# Designing a minibinder against protein-L-isoaspartate(D-aspartate) O-methyltransferase

The target is protein-L-isoaspartate(D-aspartate) O-methyltransferase from Streptomyces, possibly a single domain of it.

Target sequence: MHFTGPVEFMKLRAQRLPTRDFTQYTAAGLESGDTSSTAVTETEWDGGAFSALDFAIGLRVRDCVRIPGPREDGARVTWFYSLRDPSWACLAFVDGQDMASVWQGGDRRLWDDIEAAVKWWQQAGHPGHERFGLTVTAEGQQAWLDNPTQSWTL

Starting binder sequence: EKPTVEISLSDLSDSDLRKVWNLIQAASFTGSKEARARTLEALAALMKNKEDRKALAAILEEAAEDSDLEVEVEEDEDGGGVTVRIRPKKR

Co-folded model of the target and the binder:
Amino acid sequence: MHFTGPVEFMKLRAQRLPTRDFTQYTAAGLESGDTSSTAVTETEWDGGAFSALDFAIGLRVRDCVRIPGPREDGARVTWFYSLRDPSWACLAFVDGQDMASVWQGGDRRLWDDIEAAVKWWQQAGHPGHERFGLTVTAEGQQAWLDNPTQSWTL
Amino acid sequence: EKPTVEISLSDLSDSDLRKVWNLIQAASFTGSKEARARTLEALAALMKNKEDRKALAAILEEAAEDSDLEVEVEEDEDGGGVTVRIRPKKR
Repeated sequence: MHFTGPVEFMKLRAQRLPTRDFTQYTAAGLESGDTSSTAVTETEWDGGAFSALDFAIGLRVRDCVRIPGPREDGARVTWFYSLRDPSWACLAFVDGQDMASVWQGGDRRLWDDIEAAVKWWQQAGHPGHERFGLTVTAEGQQAWLDNPTQSWTL
Repeated sequence: EKPTVEISLSDLSDSDLRKVWNLIQAASFTGSKEARARTLEALAALMKNKEDRKALAAILEEAAEDSDLEVEVEEDEDGGGVTVRIRPKKR
């Protein structure tokens, strides 16, 4: 199956969605966004609505929400939104394709941050939550993986 | 100096882990002192370890300083539990 381009793919998906929420974001966002591709696969989020990867991304990319769409016609479109600014990303995971299509825009390149977090998580050996911890103070918290002396600000 | 605590997530159930994740994602961590205090209260309630609850209570008292909140810490007589709550200051 050939990649048909982000606008055509999203038009096909929008025709099948019963709600306006994704249609509102897909049309304007895709036309205004940067395009790329990623080797990250949908199976990295296996575990339903709260996967080990969702947890890890939440510690690395603050205020980001993942909204997977329905699987239709051998594909799934997944949105990522920032809760803090108008940044967004849209991914199309198409059966039979090695690479997912990526669109992103807004104040920052949200998918670049998410992809970096995914790659970090993969290189760490796909850690589950049990290897993570928090260092908490009155002003905030830091997250760490395995070693509390090597932490990052949340 | 200022109190800190290191909390391992290894002993949390999946349900409690989701609550911690939600706390981390909520804008309350980036909001007011009151939002920070509410987040610390919720985090303390999820801890199984009494020492962690006490440490979070000390942190919460620091976080609530100069705010409209006061911190209440109750210890059971048998030493088995610690409850940490915040309430608005009167007036």

All structures and binding effects here are computed predictions, not measurements.

## Ile7Asn, Ser8Ala, Ser10Gly, Ile59Leu

The starting binder, our baseline, receives asparagine in place of Ile7, alanine for Ser8, glycine for Ser10 and leucine for Ile59. Strand residue Ile7 pairs backbones with target Leu134, and Ser8 grazes the target. Ser10 contacts target Glu130, while Ile59 rests on target residues 136–138.

With these substitutions, predicted recognition deteriorates sharply, and no reliable pose emerges. Asparagine and glycine may loosen the strand and its following loop.

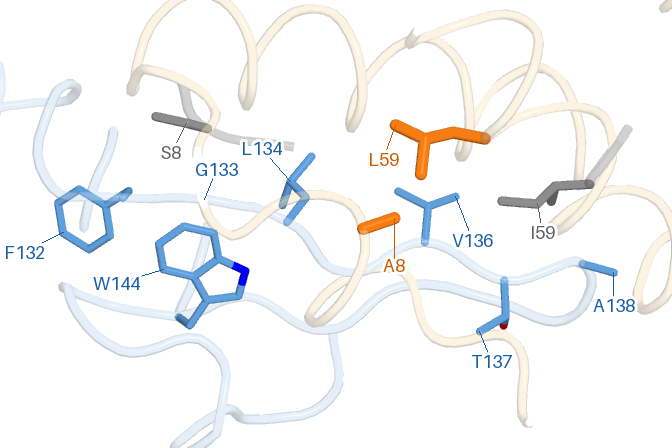
Ile59Leu and Ser8Ala, overlaid on the baseline pose near target Phe132, Val136 and Trp144, with old side chains gray, new ones orange and target residues blue. In every panel, a dashed line is a polar contact in that particular model; the text goes by what most predictions agree on, which may be fewer bonds.

## Lys2Arg, Ile7Val, Asp14Glu, Val20Thr

This design has arginine in place of Lys2, valine for Ile7, glutamate for Asp14 and threonine for Val20. Lys2 forms a salt bridge with target Glu139, and Ile7 pairs with target Leu134. Asp14 and Val20, in the first helix, only brush the target.

Relative to the baseline, predicted binding deteriorates. The salt bridge and pairing survive, but Glu14 and Thr20 make no lasting contact, and binder Gln25 loses its hydrogen bond to target Gly58. No single cause stands out.

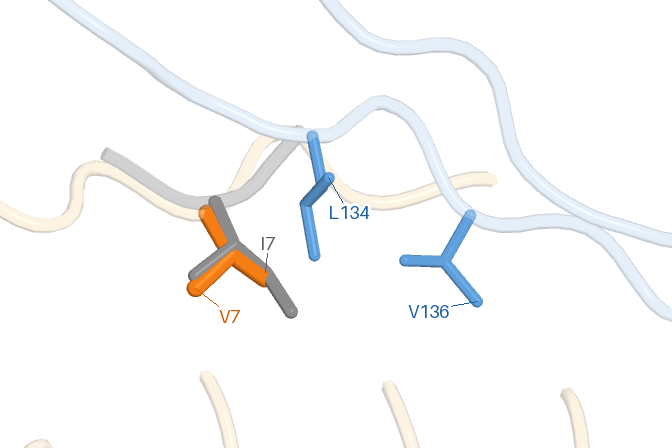
Ile7Val beside target Leu134 and Val136.

## Ser8Pro

Proline goes in place of Ser8, which lightly touches target Glu130, Phe132, Gly133 and Trp144.

Incorporating it is predicted to boost affinity, and this design becomes the baseline. Pro8 lies against target Trp144. Proline rings sit well on aromatic faces, and the stiffer backbone may also help.

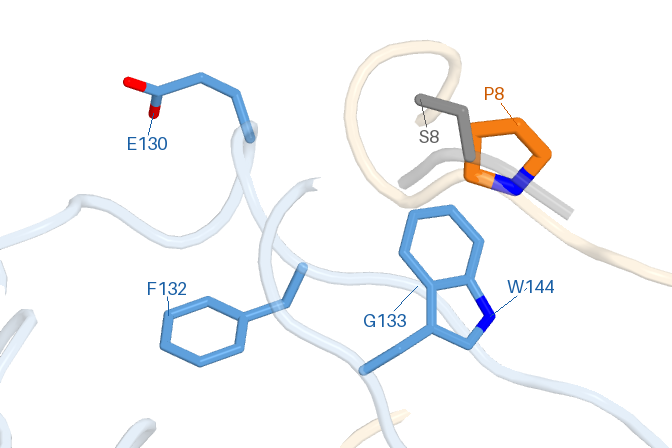
Ser8Pro near target Glu130, Phe132, Gly133 and Trp144.

## Glu6Gln, Leu9Asp, Phe29Tyr, Ala63Asp

Here glutamine stands in place of Glu6, aspartate replaces both Leu9 and Ala63, and tyrosine replaces Phe29. On the target, Glu6 touches Pro148, Leu9 nestles against Phe55 and Phe132, Phe29 meets Asp63 and Leu83, and Ala63 meets Ala138.

The set is predicted to be strongly affinity-reducing, with no dependable pose. Burying Asp9's charge among aromatic rings is a plausible cause.

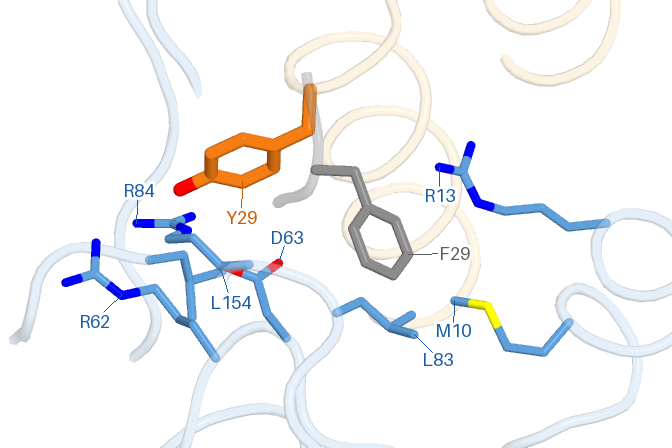
Phe29Tyr, overlaid on the baseline pose near target Arg62, Asp63, Leu83 and Arg84.

## Lys2Arg

Arginine in place of Lys2 is now tried alone. In this baseline, the lysine has no persistent target contact.

Should this substitution be made, recognition is expected to continue essentially unaltered, so it is not kept. Arg2 reaches target Glu139, but a salt bridge near a flexible terminus probably adds little.

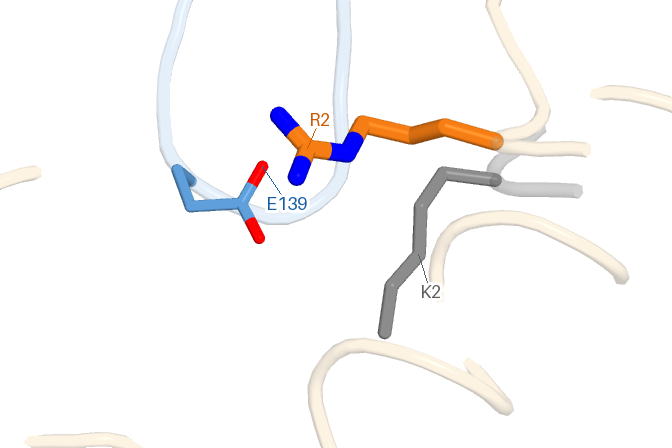
Lys2Arg beside target Glu139.

## Ala27Ile, Arg36Asn, Leu56Trp, Ile59Tyr

The design carries isoleucine in place of Ala27, asparagine for Arg36, tryptophan for Leu56 and tyrosine for Ile59. Ala27 makes no regular contact, whereas Arg36 hydrogen-bonds to the target's 137–141 turn. Leu56 touches target Val136, and Ile59 target Thr137 and Ala138.

Against the baseline, predicted binding deteriorates greatly, and placement becomes uncertain. Two large aromatics may overcrowd the third helix's contact face.

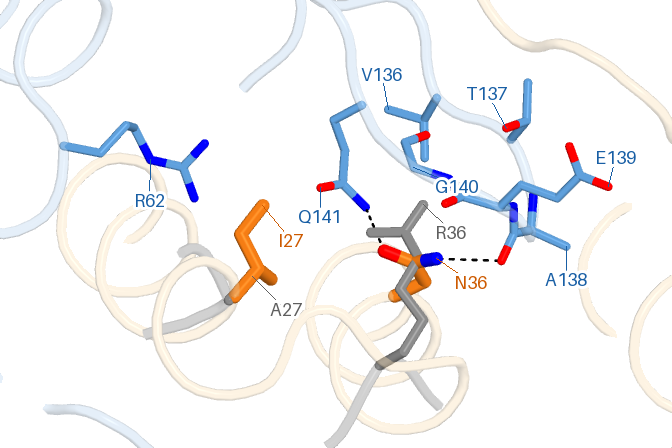
Arg36Asn and Ala27Ile near target Arg62 and residues 136–141.

## Ile7Met, Leu9Ile, Ile24Leu, Leu40Tyr

Methionine goes in place of Ile7, isoleucine replaces Leu9, leucine replaces Ile24 and tyrosine replaces Leu40. Ile7 and Leu9 pair with the target strand, Ile24 touches target Leu59 and Leu134, and Leu40 skims target Val136.

Incorporating these is predicted to reduce affinity steeply, leaving no trustworthy pose. The side chains remain largely hydrophobic, which suggests that shape matters too.

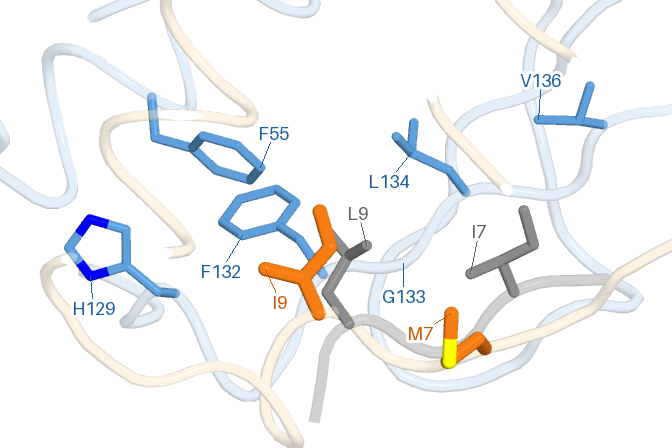
Leu9Ile and Ile7Met near target Phe55, Phe132, Leu134 and Val136.

## Val5Ser, Ala26Leu, Ala63Glu

This design puts serine in place of Val5, leucine at Ala26 and glutamate at Ala63. Val5 pairs backbones with target Val136, Ala26 has no steady partner, and Ala63 touches target Ala138.

The combination is modelled as severely affinity-reducing, without a convincing pose. Serine may weaken the strand, or Glu63 may repel target Glu139.

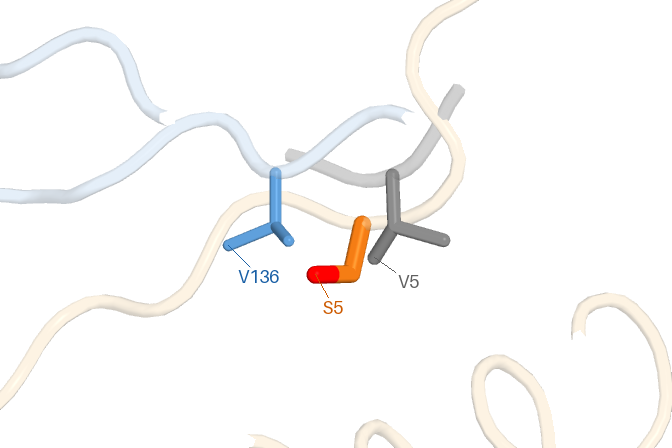
Val5Ser beside target Val136.

## Lys2Arg, Ser28Arg, Arg36Asn

Arginine appears in place of Lys2 and Ser28, and asparagine in place of Arg36. Lys2 lacks a steady partner, Ser28 hydrogen-bonds through its backbone to target Arg84, and Arg36 holds the target's 137–141 turn.

With all three, predicted recognition improves, giving a new baseline. Arg2 bridges to target Glu139, and Asn36 retains a hydrogen bond to the backbone of target Ala138. Arg28 bonds to target Gly58's backbone and lies along target Arg62 and Leu154, despite the like charge. Since Arg2 alone was neutral, the gain probably involves the other substitutions.

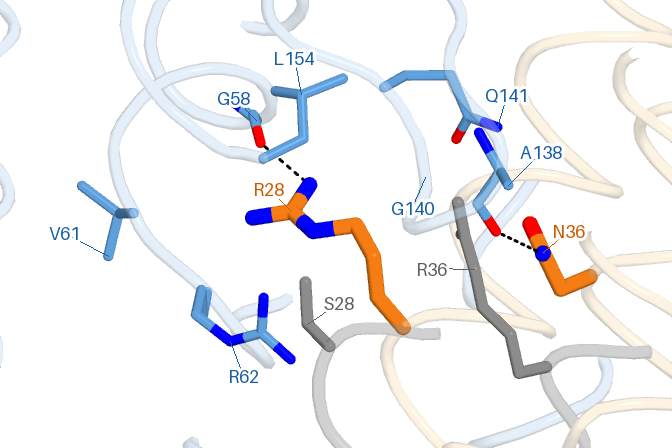
Arg36Asn and Ser28Arg near target Gly58, Arg62, Ala138 and Leu154.

## Arg2Asn, Leu17Ile, Ile59Asn, Ala63Leu

Asparagine goes in place of Arg2 and Ile59, isoleucine replaces Leu17, and leucine replaces Ala63. On the target, Arg2 engages Glu139, Leu17 touches Phe50, Phe55 and His129, Ile59 covers residues 136–138, and Ala63 meets Ala138.

Compared with the baseline, predicted binding deteriorates. Ile17 keeps its partners, but the salt bridge disappears and Leu63 only grazes target Ala138. Asn59 hydrogen-bonds to that alanine's backbone while releasing target Val136, perhaps a poor trade.

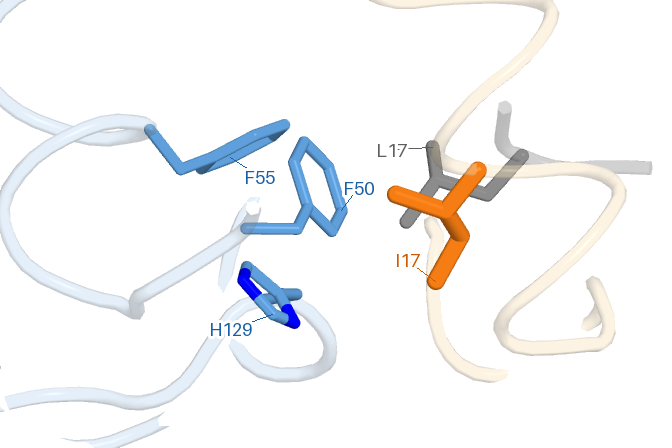
Leu17Ile beside target Phe50, Phe55 and His129.

## Asn36Pro

Proline stands in place of Asn36, which hydrogen-bonds from the second helix to target Ala138's backbone.

Incorporating it is expected to reduce affinity substantially. Pro36 makes no stable contact. Unlike arginine or asparagine, it cannot donate a hydrogen bond, and it may also distort the helix.

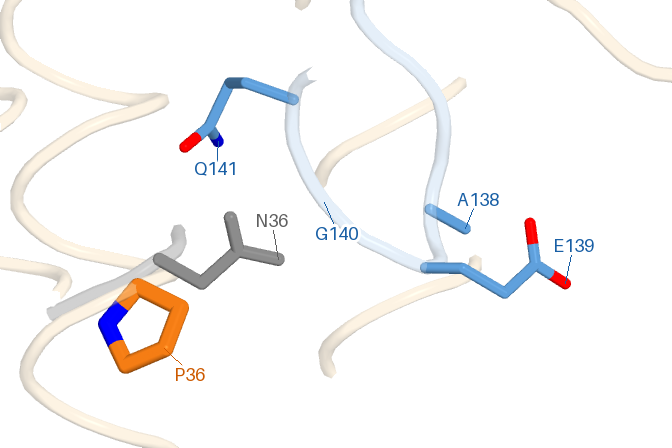
Asn36Pro near target Ala138, Glu139, Gly140 and Gln141.

## Pro8Ile, Arg18Pro, Arg28Glu, Ile59Pro

The design has isoleucine in place of Pro8, proline for Arg18 and Ile59, and glutamate for Arg28. On the target, Pro8 touches Trp144, Arg18 touches Phe50, Arg28 spans Gly58, Arg62 and Leu154, and Ile59 covers residues 136–138.

The set is computed to be strongly affinity-reducing, and no credible pose remains. Two prolines within helices may disrupt the fold, obscuring any effect of the charge reversal.

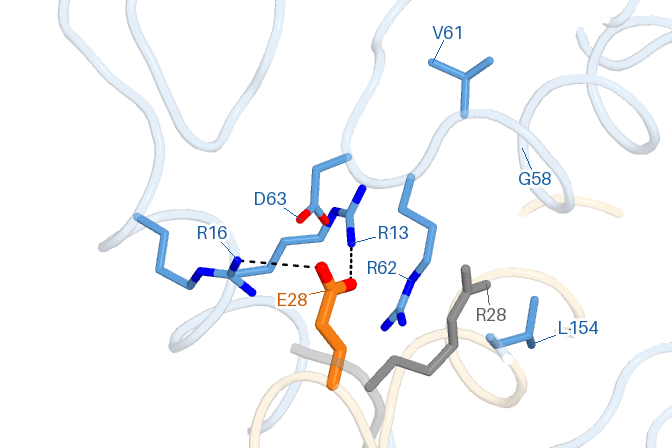
Arg28Glu near target Gly58, Arg62, Asp63 and Leu154.

## Pro8Leu, Leu9Asn, Ala63Ile

Leucine goes in place of Pro8, asparagine replaces Leu9, and isoleucine replaces Ala63. Pro8 contacts target Trp144, Leu9 sits against target Phe55 and residues 132–134, and Ala63 meets target Ala138.

Should these be made, predicted recognition deteriorates markedly, with no settled pose. Polar Asn9 probably suits this hydrophobic patch poorly, though its effect is not isolated.

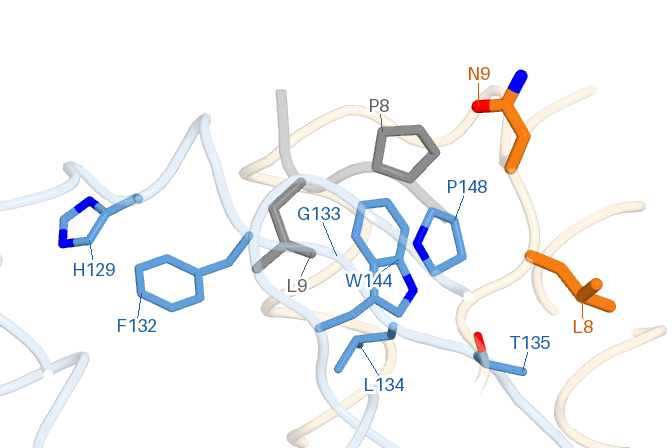
Leu9Asn and Pro8Leu, overlaid on the baseline pose near target Phe132, Leu134 and Trp144.

## Val5Thr, Leu9Val, Phe29Leu, Ile59Thr

Here threonine stands in place of Val5 and Ile59, valine replaces Leu9, and leucine replaces Phe29. Val5 and Ile59 contact target Val136, Leu9 occupies the patch around target Phe132, and Phe29 rests on target Leu83 and Arg84.

Relative to the baseline, predicted binding deteriorates heavily, and the pose is unresolved. Each new side chain is smaller or more polar, so hydrophobic contact may erode at several sites.

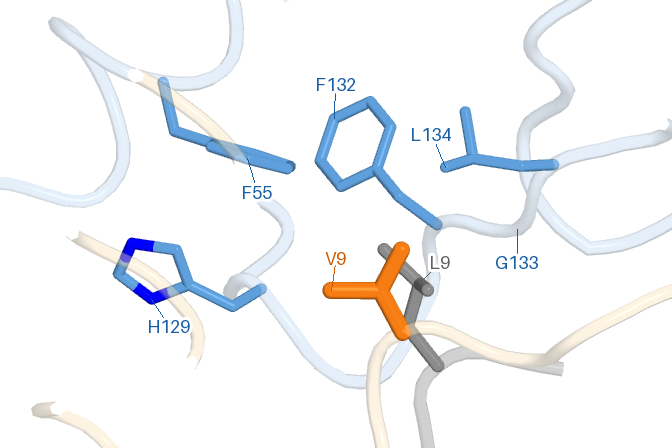
Leu9Val near target Phe55, His129, Phe132 and Leu134.

## Trp21Tyr

Tyrosine goes in place of Trp21, which lies in the first helix against target Phe55, Gly58 and Leu59.

Incorporating it is not expected to alter affinity appreciably, and the baseline stands. Tyr21 touches target Phe50, Phe55 and Leu59 and hydrogen-bonds to target Asp54's backbone. Either aromatic ring apparently covers this surface adequately.

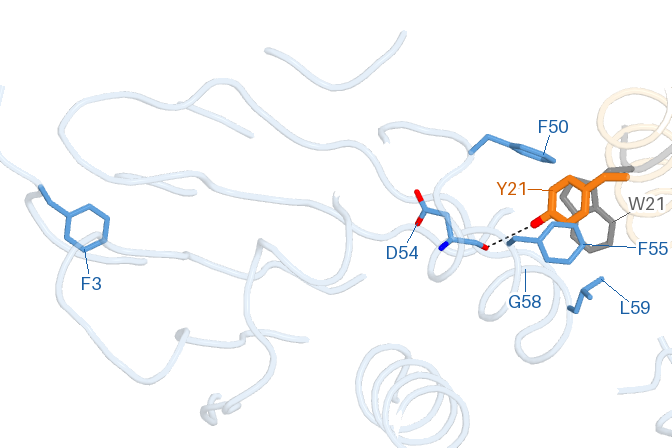
Trp21Tyr near target Phe50, Asp54, Phe55 and Leu59.

## Leu56Tyr

This design has tyrosine in place of Leu56, which contacts target Val136 from the third helix.

The substitution is predicted to be strongly affinity-reducing. Tyr56 still touches that valine, so the contacts do not explain the drop. Excess bulk is a possibility, consistent with the earlier design containing Trp56.

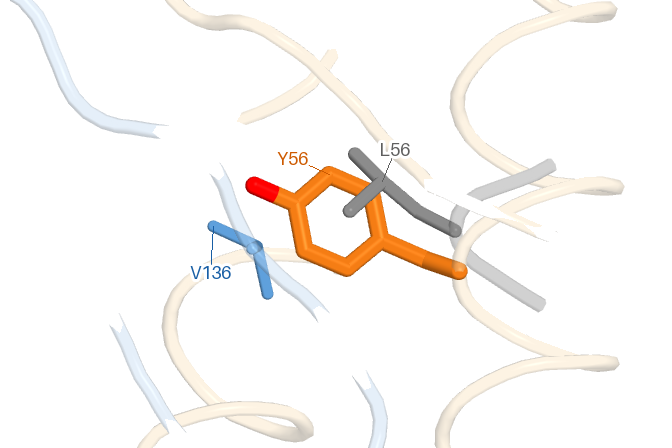
Leu56Tyr beside target Val136.

## Val5Ala, Ile7Val, Asp14Lys, Arg18Glu

Alanine goes in place of Val5, valine replaces Ile7, lysine replaces Asp14, and glutamate replaces Arg18. Val5 and Ile7 pair with target Val136 and Leu134, Asp14 has no consistent contact, and Arg18 touches target Phe50.

With these substitutions, predicted recognition improves, and all are kept. Both backbone pairings persist, Glu18 still touches target Phe50, and Lys14 reaches target Phe50 and His129. Binder Glu6 gains hydrogen bonds to target Thr135 and Trp144. Smaller side chains may let the strand settle, and Lys14 and Glu18 could stabilize their helix by pairing, but no substitution can be credited alone.

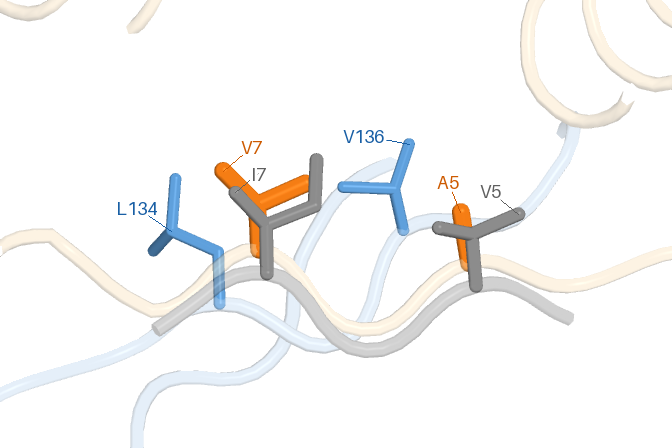
Ile7Val and Val5Ala beside target Leu134 and Val136.

## What the target wants from a binder

That design is the best overall, with a confidently modelled interface and predicted binding far better than the start. It carries Arg2, Ala5, Val7, Pro8, Lys14, Glu18, Arg28 and Asn36.

Final binder sequence: ERPTAEVPLSDLSKSDLEKVWNLIQAARFTGSKEANARTLEALAALMKNKEDRKALAAILEEAAEDSDLEVEVEEDEDGGGVTVRIRPKKR

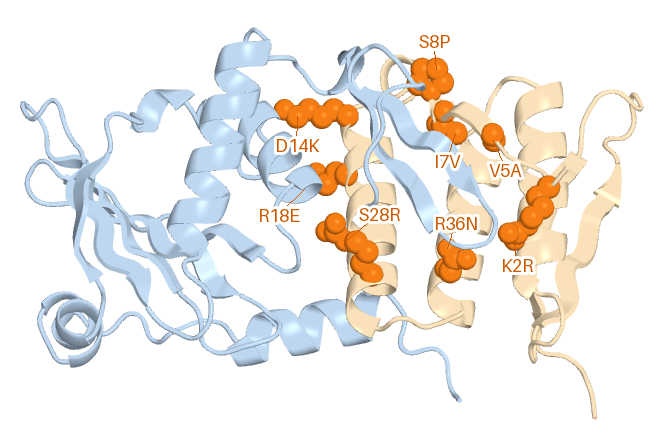
The final complex, with target pale blue, binder pale orange and side chains differing from the start as orange spheres.

The predictions favor a binder strand whose positions 5, 7 and 9 pair backbones with target Val136, Leu134 and Phe132. Small nonpolar residues serve at 5 and 7, and proline at 8 suits target Trp144. Leucine is the safest choice at 9: every design replacing it fares far worse, though always alongside other substitutions.

On the first helix, they favor Leu17 and an aromatic at 21 against target Phe50 and Phe55, with long side chains at 14 and 28 extending the contact. Around target residues 136–138, they favor a hydrogen-bond donor at binder position 36, aliphatic Leu56 and Ile59, and a small Ala63. The salt bridge to target Glu139 appears to add little by itself.

The clearest things to avoid are proline at 36 and tyrosine at 56. Combined substitutions also caution against polar residues at 9 or 59, bulk or negative charge at 63, and prolines within the helices.